Mutating a nanobody against shikimate kinase

The target is shikimate kinase from a Porticoccaceae bacterium.

Target sequence: MDEDLDNIEAKKDSIVLIGMPGAGKTTIAPLLAEKLGWSLIDTDDNIETAACKSCQEIVDQYGYLYFRNLEEKELISINLENHVIATGGSAVYSIAGMSHLKSRSMVIFMQISFEDLLHRKLDMKNRGIASKTGQTFHETYLERQPLYHKYADCTVDCSGKSRDQVLNEILDLIES

Starting nanobody, numbered sequentially along the chain: EVQLVESGGGLVQAGGSLRLSCVASGIKISGRLMAWYRQPPGNERDWVATIQGSTSAYADSVKGRFTVSRDNAKNTLYLQMNSLEPEDTATYYCWDEGLNIWGQGTLVTVSS

Structure prediction before any mutation:
């Protein structure tokens, strides 16, 4: 009895990570779920499984608005009890999806500078970025920052930090 | 001490123009992600425009009418507002993302 030492108690029923593709959501979310003893959801994985296509293939074939529509349906359907949820970079375009998530979740913005994101972007060709046709990556970044700030309950600056530093900061926010 | 101070607001008739200024002190604004927001009376703050380097992005409601720019030598961020409409009536705020700091705001009133 004695087991409180290994448990991290969260104030909310679930944790949602938002931020740009490449911010570290898919690296941090599994570690966080393990620490909390919670289940993990990756919304892009769920969309890909249901569509039998990668996110990039969906965007290339059907367009970014179609992808966002699928994304909204996924977000609204998520079970919020004891989950860590890694969202796609465009999740914040869905008012209904974010409203559902915020109803029972702590929403954490994993903020990263554009410079650091570019250094990580070397392998991003295969990531599905649902941005407007003709919009540069920098323009997409600038457009999304206000949306991430709008929906975040808390922000963690990931720029120049190791995985362990980011994880520890998130755990501190959760424990309040 | 880092401060952002907005100015240039006032009363203008619909169709008119204003240029807002945001003077920063305590930091150099060059290369920083900075934005303009506005808060209409009785409403939440809404995003207007963001700039970093030579790249900018705009809310749909202001595209083509508003232009964000900066003068690094004067350490000043600008918002040029053209073809103003009564719906643009708001207090306008300058924001620095890195420090998450806001200015005091400058009131713009657009009369019909």
């Amino acid at each position: 009895m004695d087991e409180d030492l290994d448990n991290i108690e969260a104030k909310k029923d679930s944790i949602v990570l938002i931020g740009m593709p490449g911010a570290g959501k898919t690296t941090i979310a599994p570690l966080l779920a393990e620490k909390l003893g919670w289940s993990l959801i990756d919304t892009d994985d769920n969309i890909e499984t249901a569509a039998c296509k990668s996110c990039q293939e969906i965007v290339d074939q059907y367009g970014y608005l179609y992808f966002r529509n699928l994304e909204e349906k996924e977000l609204i359907s998520i079970n919020l009890e004891n989950h860590v949820i890694a969202t796609g970079g465009s999740a914040v375009y869905s008012i209904a999806g974010m409203s559902h998530l915020k109803s029972r979740s702590m929403v954490i913005f994993m903020q990263i500078s554009f410079e650091d994101l570019l250094h990580r972007k070397l392998d991003m060709k295969n990531r599905g970025i649902a941005s407007k046709t003709g919009q540069t990556f920098h323009e997409t970044y600038l457009e999304r920052q206000p949306l991430y700030h709008k929906y975040a309950d808390c922000t963690v600056d990931c720029s120049g930090k190791s995985r362990d530093q980011v994880l520890n900061e998130i755990l501190d926010l959760i424990e309040s | 001490e880092v401060q952002l101070v907005e100015s240039g607001g006032g009363l203008v008739q619909a169709g008119g123009s204003l240029r807002l200024s945001c003077v920063a002190s305590g930091i150099k604004i060059s290369g920083r992600l900075m934005a303009w927001y506005r808060q209409p009376p009785g409403n939440e703050r809404d995003w207007v425009a963001t700039i970093q380097g030579s790249t900018s992005a705009y809310a749909d409601s202001v595209k083509g009418r508003f232009t964000v720019s900066r003068d690094n030598a004067k350490n000043t961020l600008y918002l040029q507002m053209n073809s103003l409409e009564p719906e643009d009536t708001a207090t306008y705020y300058c924001w620095d993302e890195g420090l998450n700091i806001w200015g005091q705001g400058t009131l713009v009133t657009v009369s019909s």

All structures and effects here come from computer predictions, and none is measured.

1. What happens when nanobody Leu33 goes to Met and Thr55 to Glu? Leu33, in CDR1, contacts target Tyr141 and Leu142. Thr55, in CDR2, hydrogen-bonds to target His138 and touches Glu139 and Leu142. Result: The pair is predicted to be deleterious, so the starting design remains the reference. Met33 meets target Gln145 instead, and Glu55 only rests against His138. Both leave Leu142, which may explain the loss.

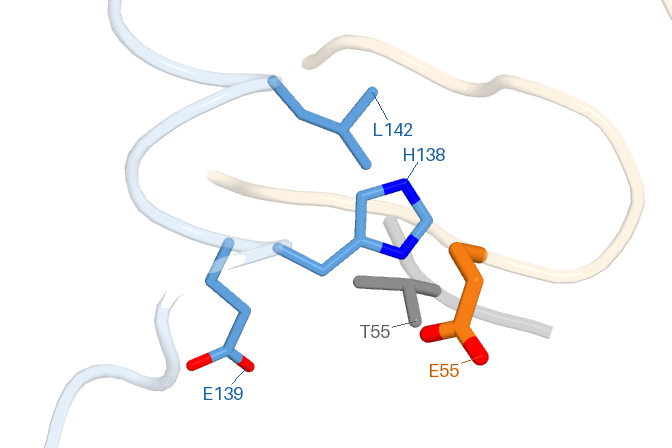
Thr55 to Glu beside target His138, Glu139 and Leu142, with the old side chain gray, the new one orange and the target blue. Only one of the repeated predictions is pictured each time, with dashes for its possible hydrogen bonds; the discussion ignores those that don't recur across predictions.

2. How about Gly31 to Ser, Ile51 to Phe and Glu97 to Gln? Gly31 makes no stable contact, Ile51 grazes target Leu142, and Glu97, in CDR3, hydrogen-bonds to target Gln111 and touches His149. Result: This better predicted binder becomes the reference. Gln97 hydrogen-bonds to target Gln145, while Ser31 and Phe51 make no lasting contact. That hints at position 97, though no mutation is tested alone.

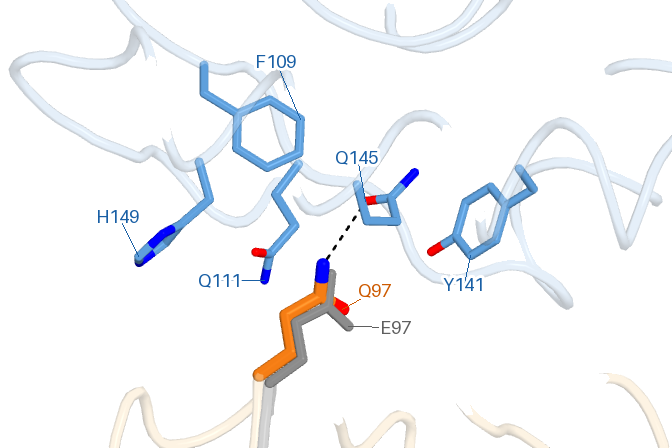
Glu97 to Gln among target Phe109, Gln111, Tyr141, Gln145 and His149.

3. What does Leu33 to Phe do? The leucine lies against target Tyr141 and Leu142. Result: The mutation is predicted to be strongly deleterious. No reliable binding arrangement emerges, perhaps because the rigid ring cannot fit where leucine does.

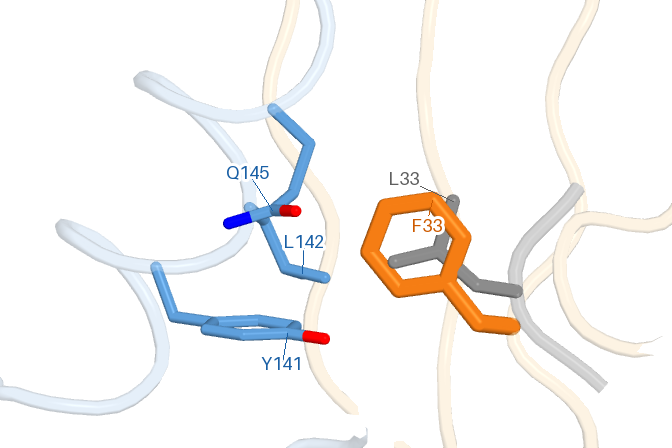
Leu33 to Phe near target Tyr141, Leu142 and Gln145.

4. And Ser56 to Met? This CDR2 serine only brushes target Glu139 and Leu142. Result: The variant is a poorer predicted binder. Methionine brushes the same residues, so the contacts do not explain the decline.

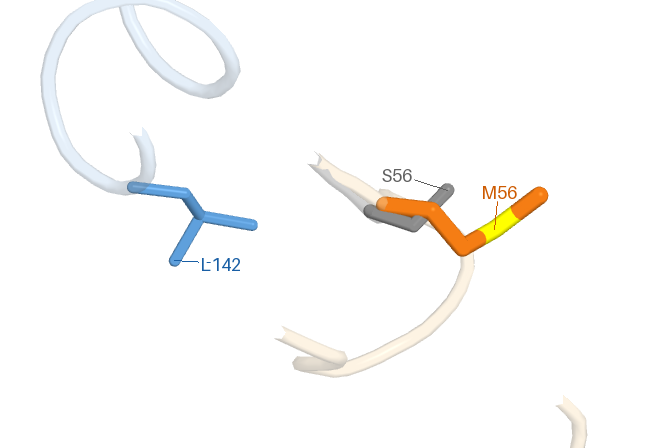
Ser56 to Met beside target Leu142.

5. What follows from Thr55 to Ser with Gln97 to Glu? Thr55 hydrogen-bonds to target His138 and touches Glu139 and Leu142, while Gln97 bonds to target Gln145. Result: The pair is predicted to be neutral, and the reference stands. Ser55 keeps only its hold on target His138, and Glu97 now hydrogen-bonds to His149. Both changes may be tolerated, or their effects may cancel.

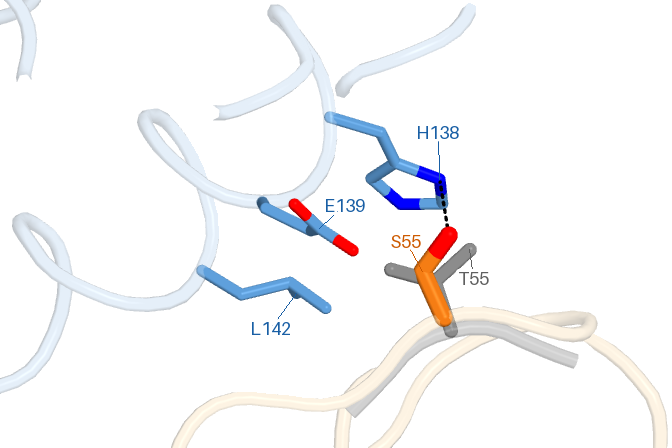
Thr55 to Ser beside target His138, Glu139 and Leu142.

6. How do Thr50 to Tyr, Ala57 to Ile and Gln97 to Leu fare? In CDR2, Thr50 touches target Leu142, and Ala57 touches Leu142 and Glu143. Gln97 hydrogen-bonds to target Gln145. Result: Together they make a much poorer predicted binder. Tyr50 trades target Leu142 for Gln145 and Pro146, Ile57 adds Pro146, and Leu97 meets Gln111 and His149 but cannot hydrogen-bond. The lost bond or crowding around Pro146 could be responsible.

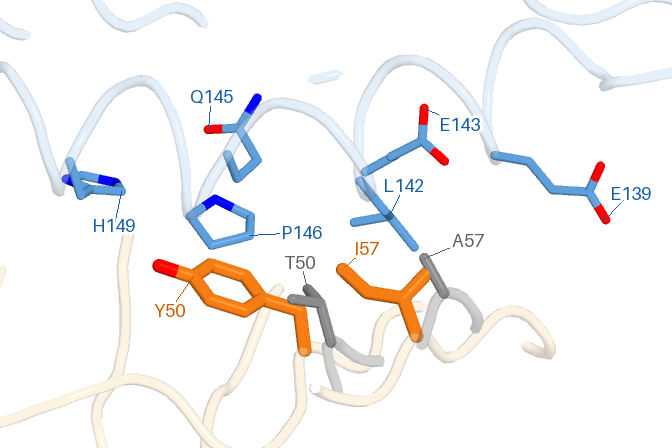
Ala57 to Ile and Thr50 to Tyr along target Glu139, Leu142, Glu143, Gln145, Pro146 and His149.

7. What about Thr50 to Phe alone? The threonine touches only target Leu142. Result: The mutation is predicted to be strongly beneficial and enters the reference. Phe50 keeps target Leu142 and extends to Gln145, Pro146 and His149, and nanobody Gln97 gains a hydrogen bond to His149. Nanobody Gln52 shifts its packing from target Leu142 to His138, and Ala57 loses target Glu143. The nonpolar ring probably covers helical surface that threonine is too short to reach.

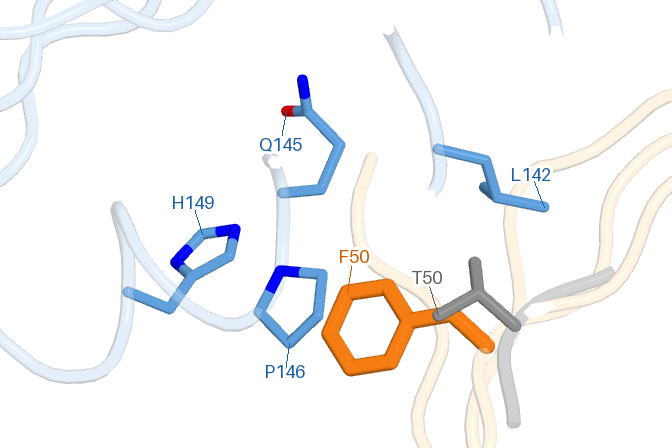
Thr50 to Phe against target Leu142, Gln145, Pro146 and His149.

8. What comes of Ser31 to Ala and Ala57 to Phe? Ser31 now grazes target Glu115, and Ala57 touches Leu142. Result: A much poorer predicted binder emerges. Ala31 still grazes target Glu115, while Phe57 swaps Leu142 for Glu143. Excess bulk at 57 is the likelier cause.

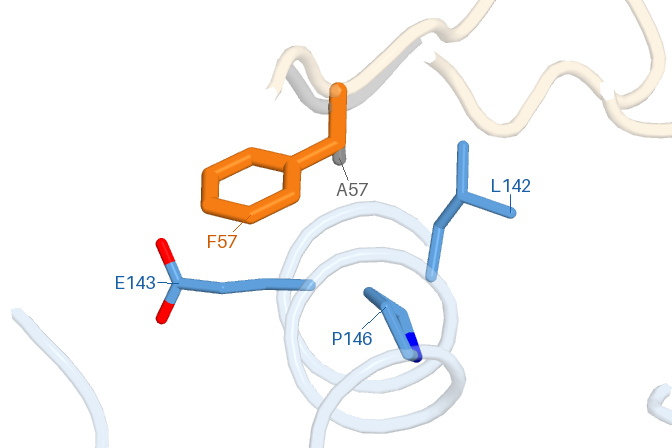
Ala57 to Phe near target Leu142, Glu143 and Pro146.

9. What if Leu33 goes to Asn, Phe50 to Tyr and Gly98 to Ser? Leu33 touches target Leu142, Phe50 spans Leu142, Gln145, Pro146 and His149, and Gly98, in CDR3, skims Asp157. Result: The combination is predicted to be strongly deleterious. The nanobody cannot be placed with confidence. Polar groups next to target Leu142 may be costly to bury, but the blame cannot be divided.

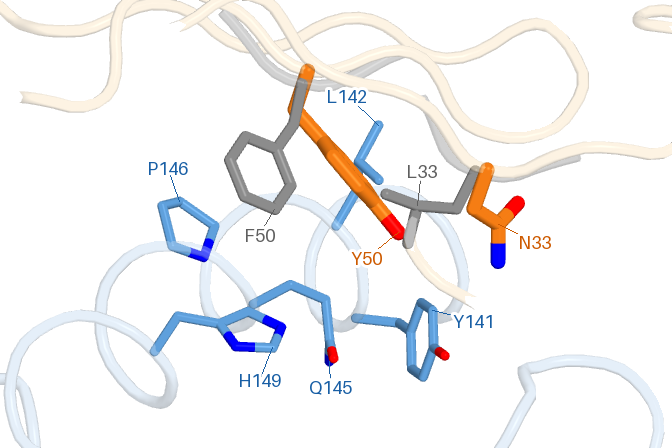
Phe50 to Tyr and Leu33 to Asn, overlaid on the reference pose, with target Tyr141, Leu142, Gln145, Pro146 and His149.

10. How do Phe51 to Trp and Ala57 to Ile compare with the reference? Phe51 grazes target Leu142, and Ala57 sits against it. Result: This variant is a poorer predicted binder. Trp51 makes no stable contact, while Ile57 reaches target Leu142, Glu143 and Pro146. The added contacts do not account for the decline, and either larger side chain might strain the loop.

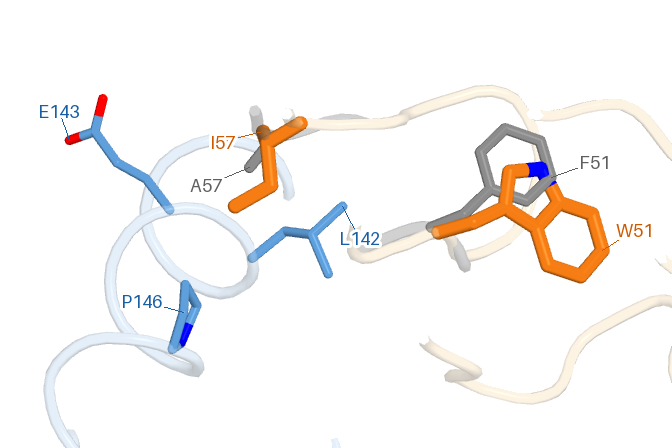
Ala57 to Ile and Phe51 to Trp with target Leu142, Glu143 and Pro146.

11. What is the effect of Leu33 to Ser with Thr55 to Lys? Both original residues touch target Leu142, and Thr55 also contacts Glu139 and hydrogen-bonds to His138. Result: The pair is predicted to be highly deleterious. The modelled complex is too uncertain to read. Serine probably gives up nonpolar contact, and lysine may be too long.

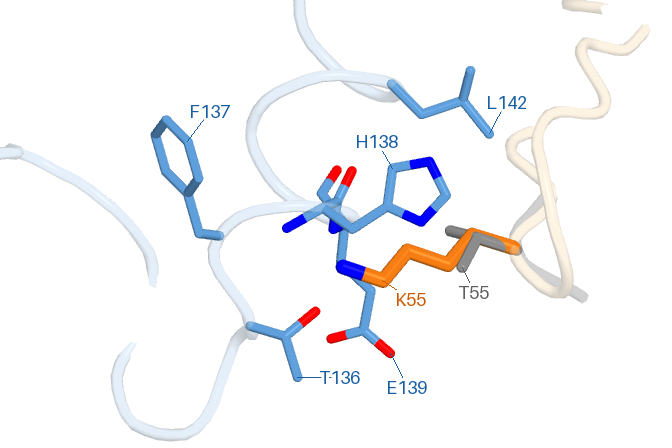
Thr55 to Lys, overlaid on the reference pose, near target Thr136, Phe137, His138, Glu139 and Leu142.

12. What about Phe50 to Leu, Ser56 to Gln and Gly98 to Ile? Phe50 covers target Leu142, Gln145, Pro146 and His149, whereas Ser56 only skims Leu142 and Gly98 skims Asp157. Result: The variant is a far poorer predicted binder. It settles into no dependable pose. Losing the ring is a plausible cause, though replacing a flexible glycine could also matter.

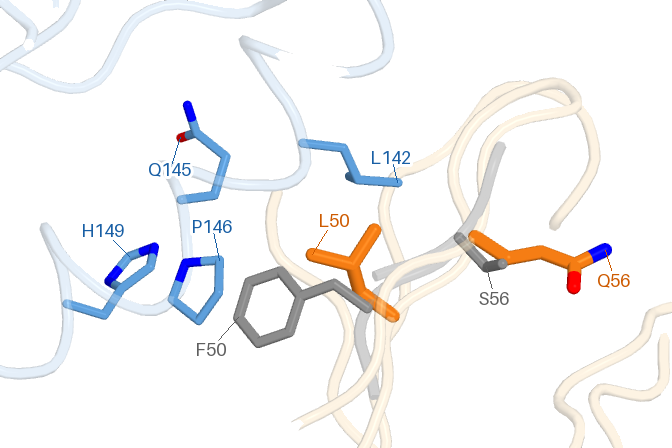
Phe50 to Leu and Ser56 to Gln, overlaid on the reference pose, with target Leu142, Gln145, Pro146 and His149.

13. What does Gln97 to Thr change? The glutamine lies against target Gln111 and His149, hydrogen-bonding to the latter. Result: This single mutation is predicted to be strongly deleterious. Thr97 hardly reaches either residue, and nanobody Phe50 loses target Leu142. The position seems to need a longer polar side chain.

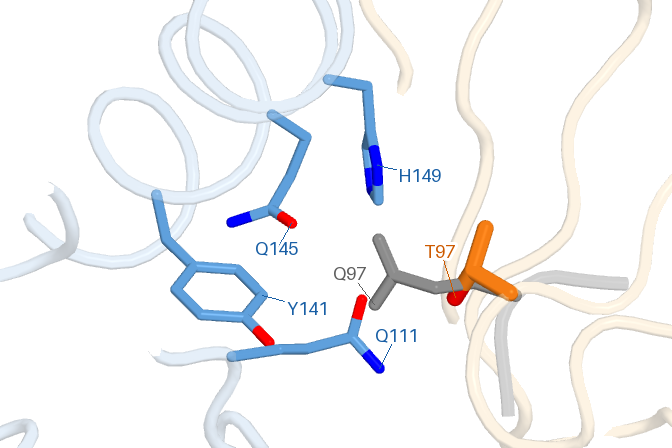
Gln97 to Thr among target Gln111, Tyr141, Gln145 and His149.

14. And Thr55 to Tyr? The threonine nestles against target His138, Glu139 and Leu142, with a hydrogen bond to His138. Result: Tyrosine gives a much poorer predicted binder. No trustworthy pose is found, suggesting that the site cannot hold a large ring.

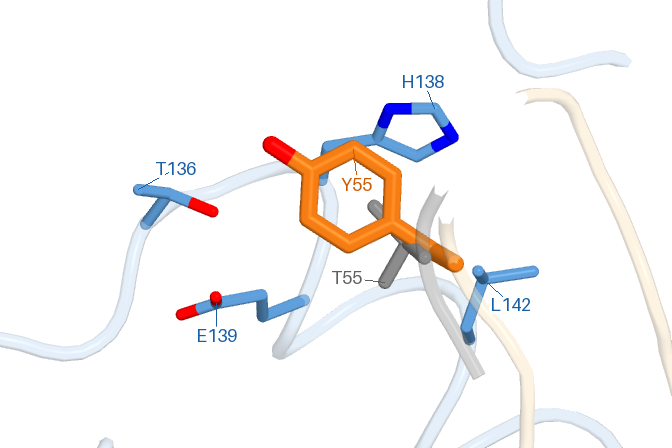
Thr55 to Tyr near target Thr136, His138, Glu139 and Leu142.

15. How do Thr55 to Val and Ala57 to Val fare? Thr55 bonds to target His138 and touches Glu139 and Leu142, while Ala57 touches only Leu142. Result: The pair is predicted to be beneficial and is carried into the reference. Val55, shaped like threonine, keeps the same neighbors without the hydrogen bond, and Val57 adds target Glu143. Compact nonpolar groups probably fit well around Leu142, although their separate contributions are unknown.

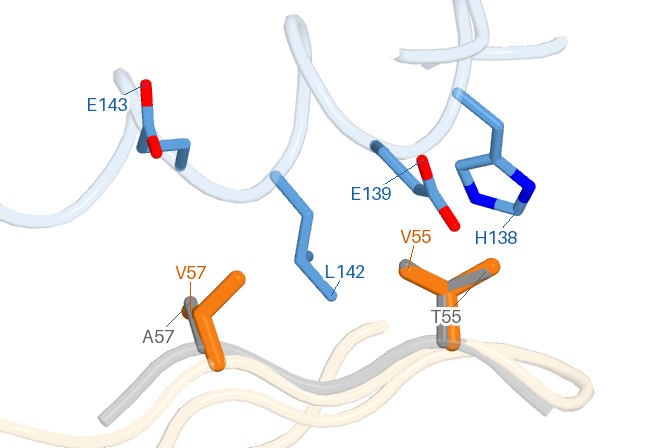
Thr55 to Val and Ala57 to Val against target His138, Glu139, Leu142 and Glu143.

16. What happens with Phe51 to Met, Val55 to Lys and Gln97 to Asn? Phe51 grazes target Leu142, Val55 contacts His138, Glu139 and Leu142, and Gln97 touches Gln111 and bonds to His149. Result: The set is predicted to be strongly deleterious. The nanobody shifts, and Met51 and Lys55 make no stable contact. Asn97 hydrogen-bonds to target Tyr141 and the Phe114 backbone, and framework Tyr37 bonds to target His149, but Phe50 loses Gln145 and His149. The new bonds apparently cannot replace the lost packing.

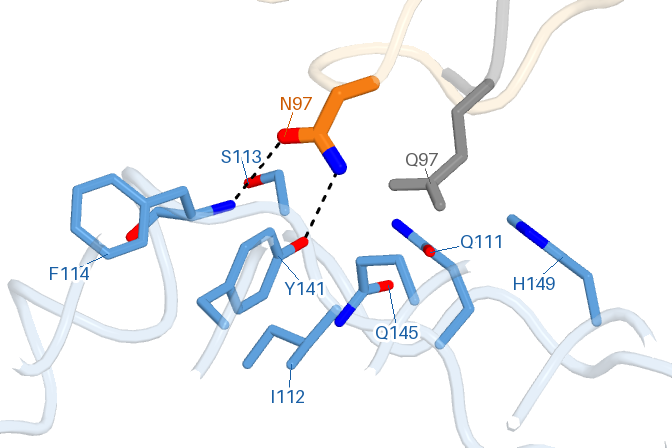
Gln97 to Asn among target Gln111, Ile112, Ser113, Phe114, Tyr141, Gln145 and His149.

17. What do Leu33 to Gly and Gln52 to Glu do? Leu33 contacts target Tyr141 and Leu142, and Gln52, in CDR2, hydrogen-bonds to target His138. Result: This is a far poorer predicted binder. Its placement is unreliable. Glycine removes a nonpolar contact, and glutamate brings negative charge toward an acidic surface, so either could be at fault.

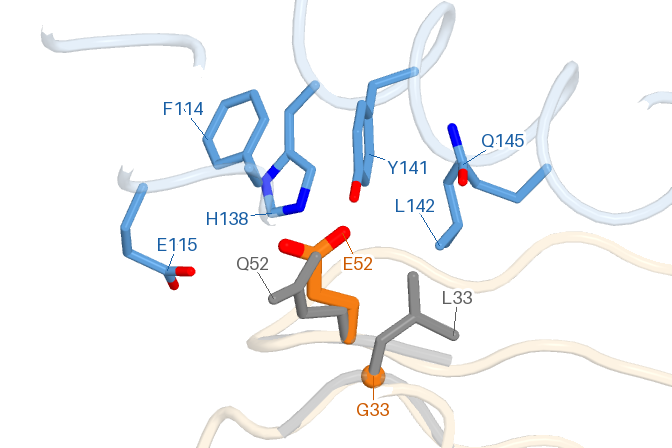
Gln52 to Glu and Leu33 to Gly, overlaid on the reference pose, with target Phe114, Glu115, His138, Tyr141, Leu142 and Gln145.

The best design is variant 15, a far better predicted binder than the start, with a confidently modelled interface. It carries Gly31 to Ser, Thr50 to Phe, Ile51 to Phe, Thr55 to Val, Ala57 to Val and Glu97 to Gln.

Final sequence: EVQLVESGGGLVQAGGSLRLSCVASGIKISSRLMAWYRQPPGNERDWVAFFQGSVSVYADSVKGRFTVSRDNAKNTLYLQMNSLEPEDTATYYCWDQGLNIWGQGTLVTVSS

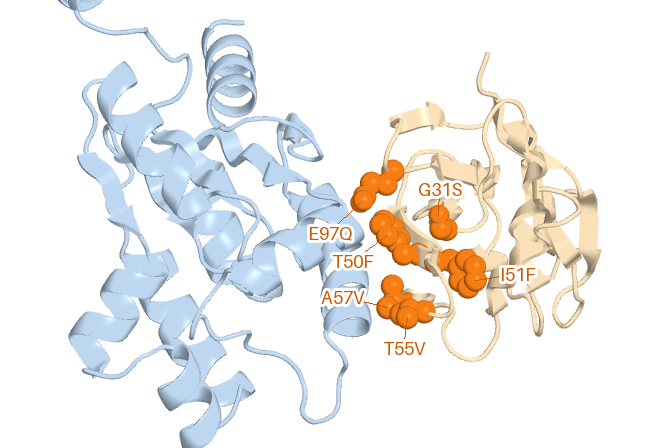
The final complex, with the target pale blue, the nanobody pale orange and the mutated side chains as orange spheres.

For this target, the predictions favor nonpolar coverage of the helical face from His138 to His149, centered on Leu142. On the nanobody, that means phenylalanine at 50, the clearest single gain, leucine at 33, and compact side chains such as valine at 55 and 57. Framework Trp47 rests on target Pro146, and CDR3 Trp95 on His149, though neither is varied. At the edges, the predictions favor polar residues with enough reach: nanobody Gln52 for target His138 and Gln97 for His149. They argue against shortening residue 97, putting long or bulky side chains at 55 to 57, and replacing Leu33, since every variant that does so is a poorer predicted binder.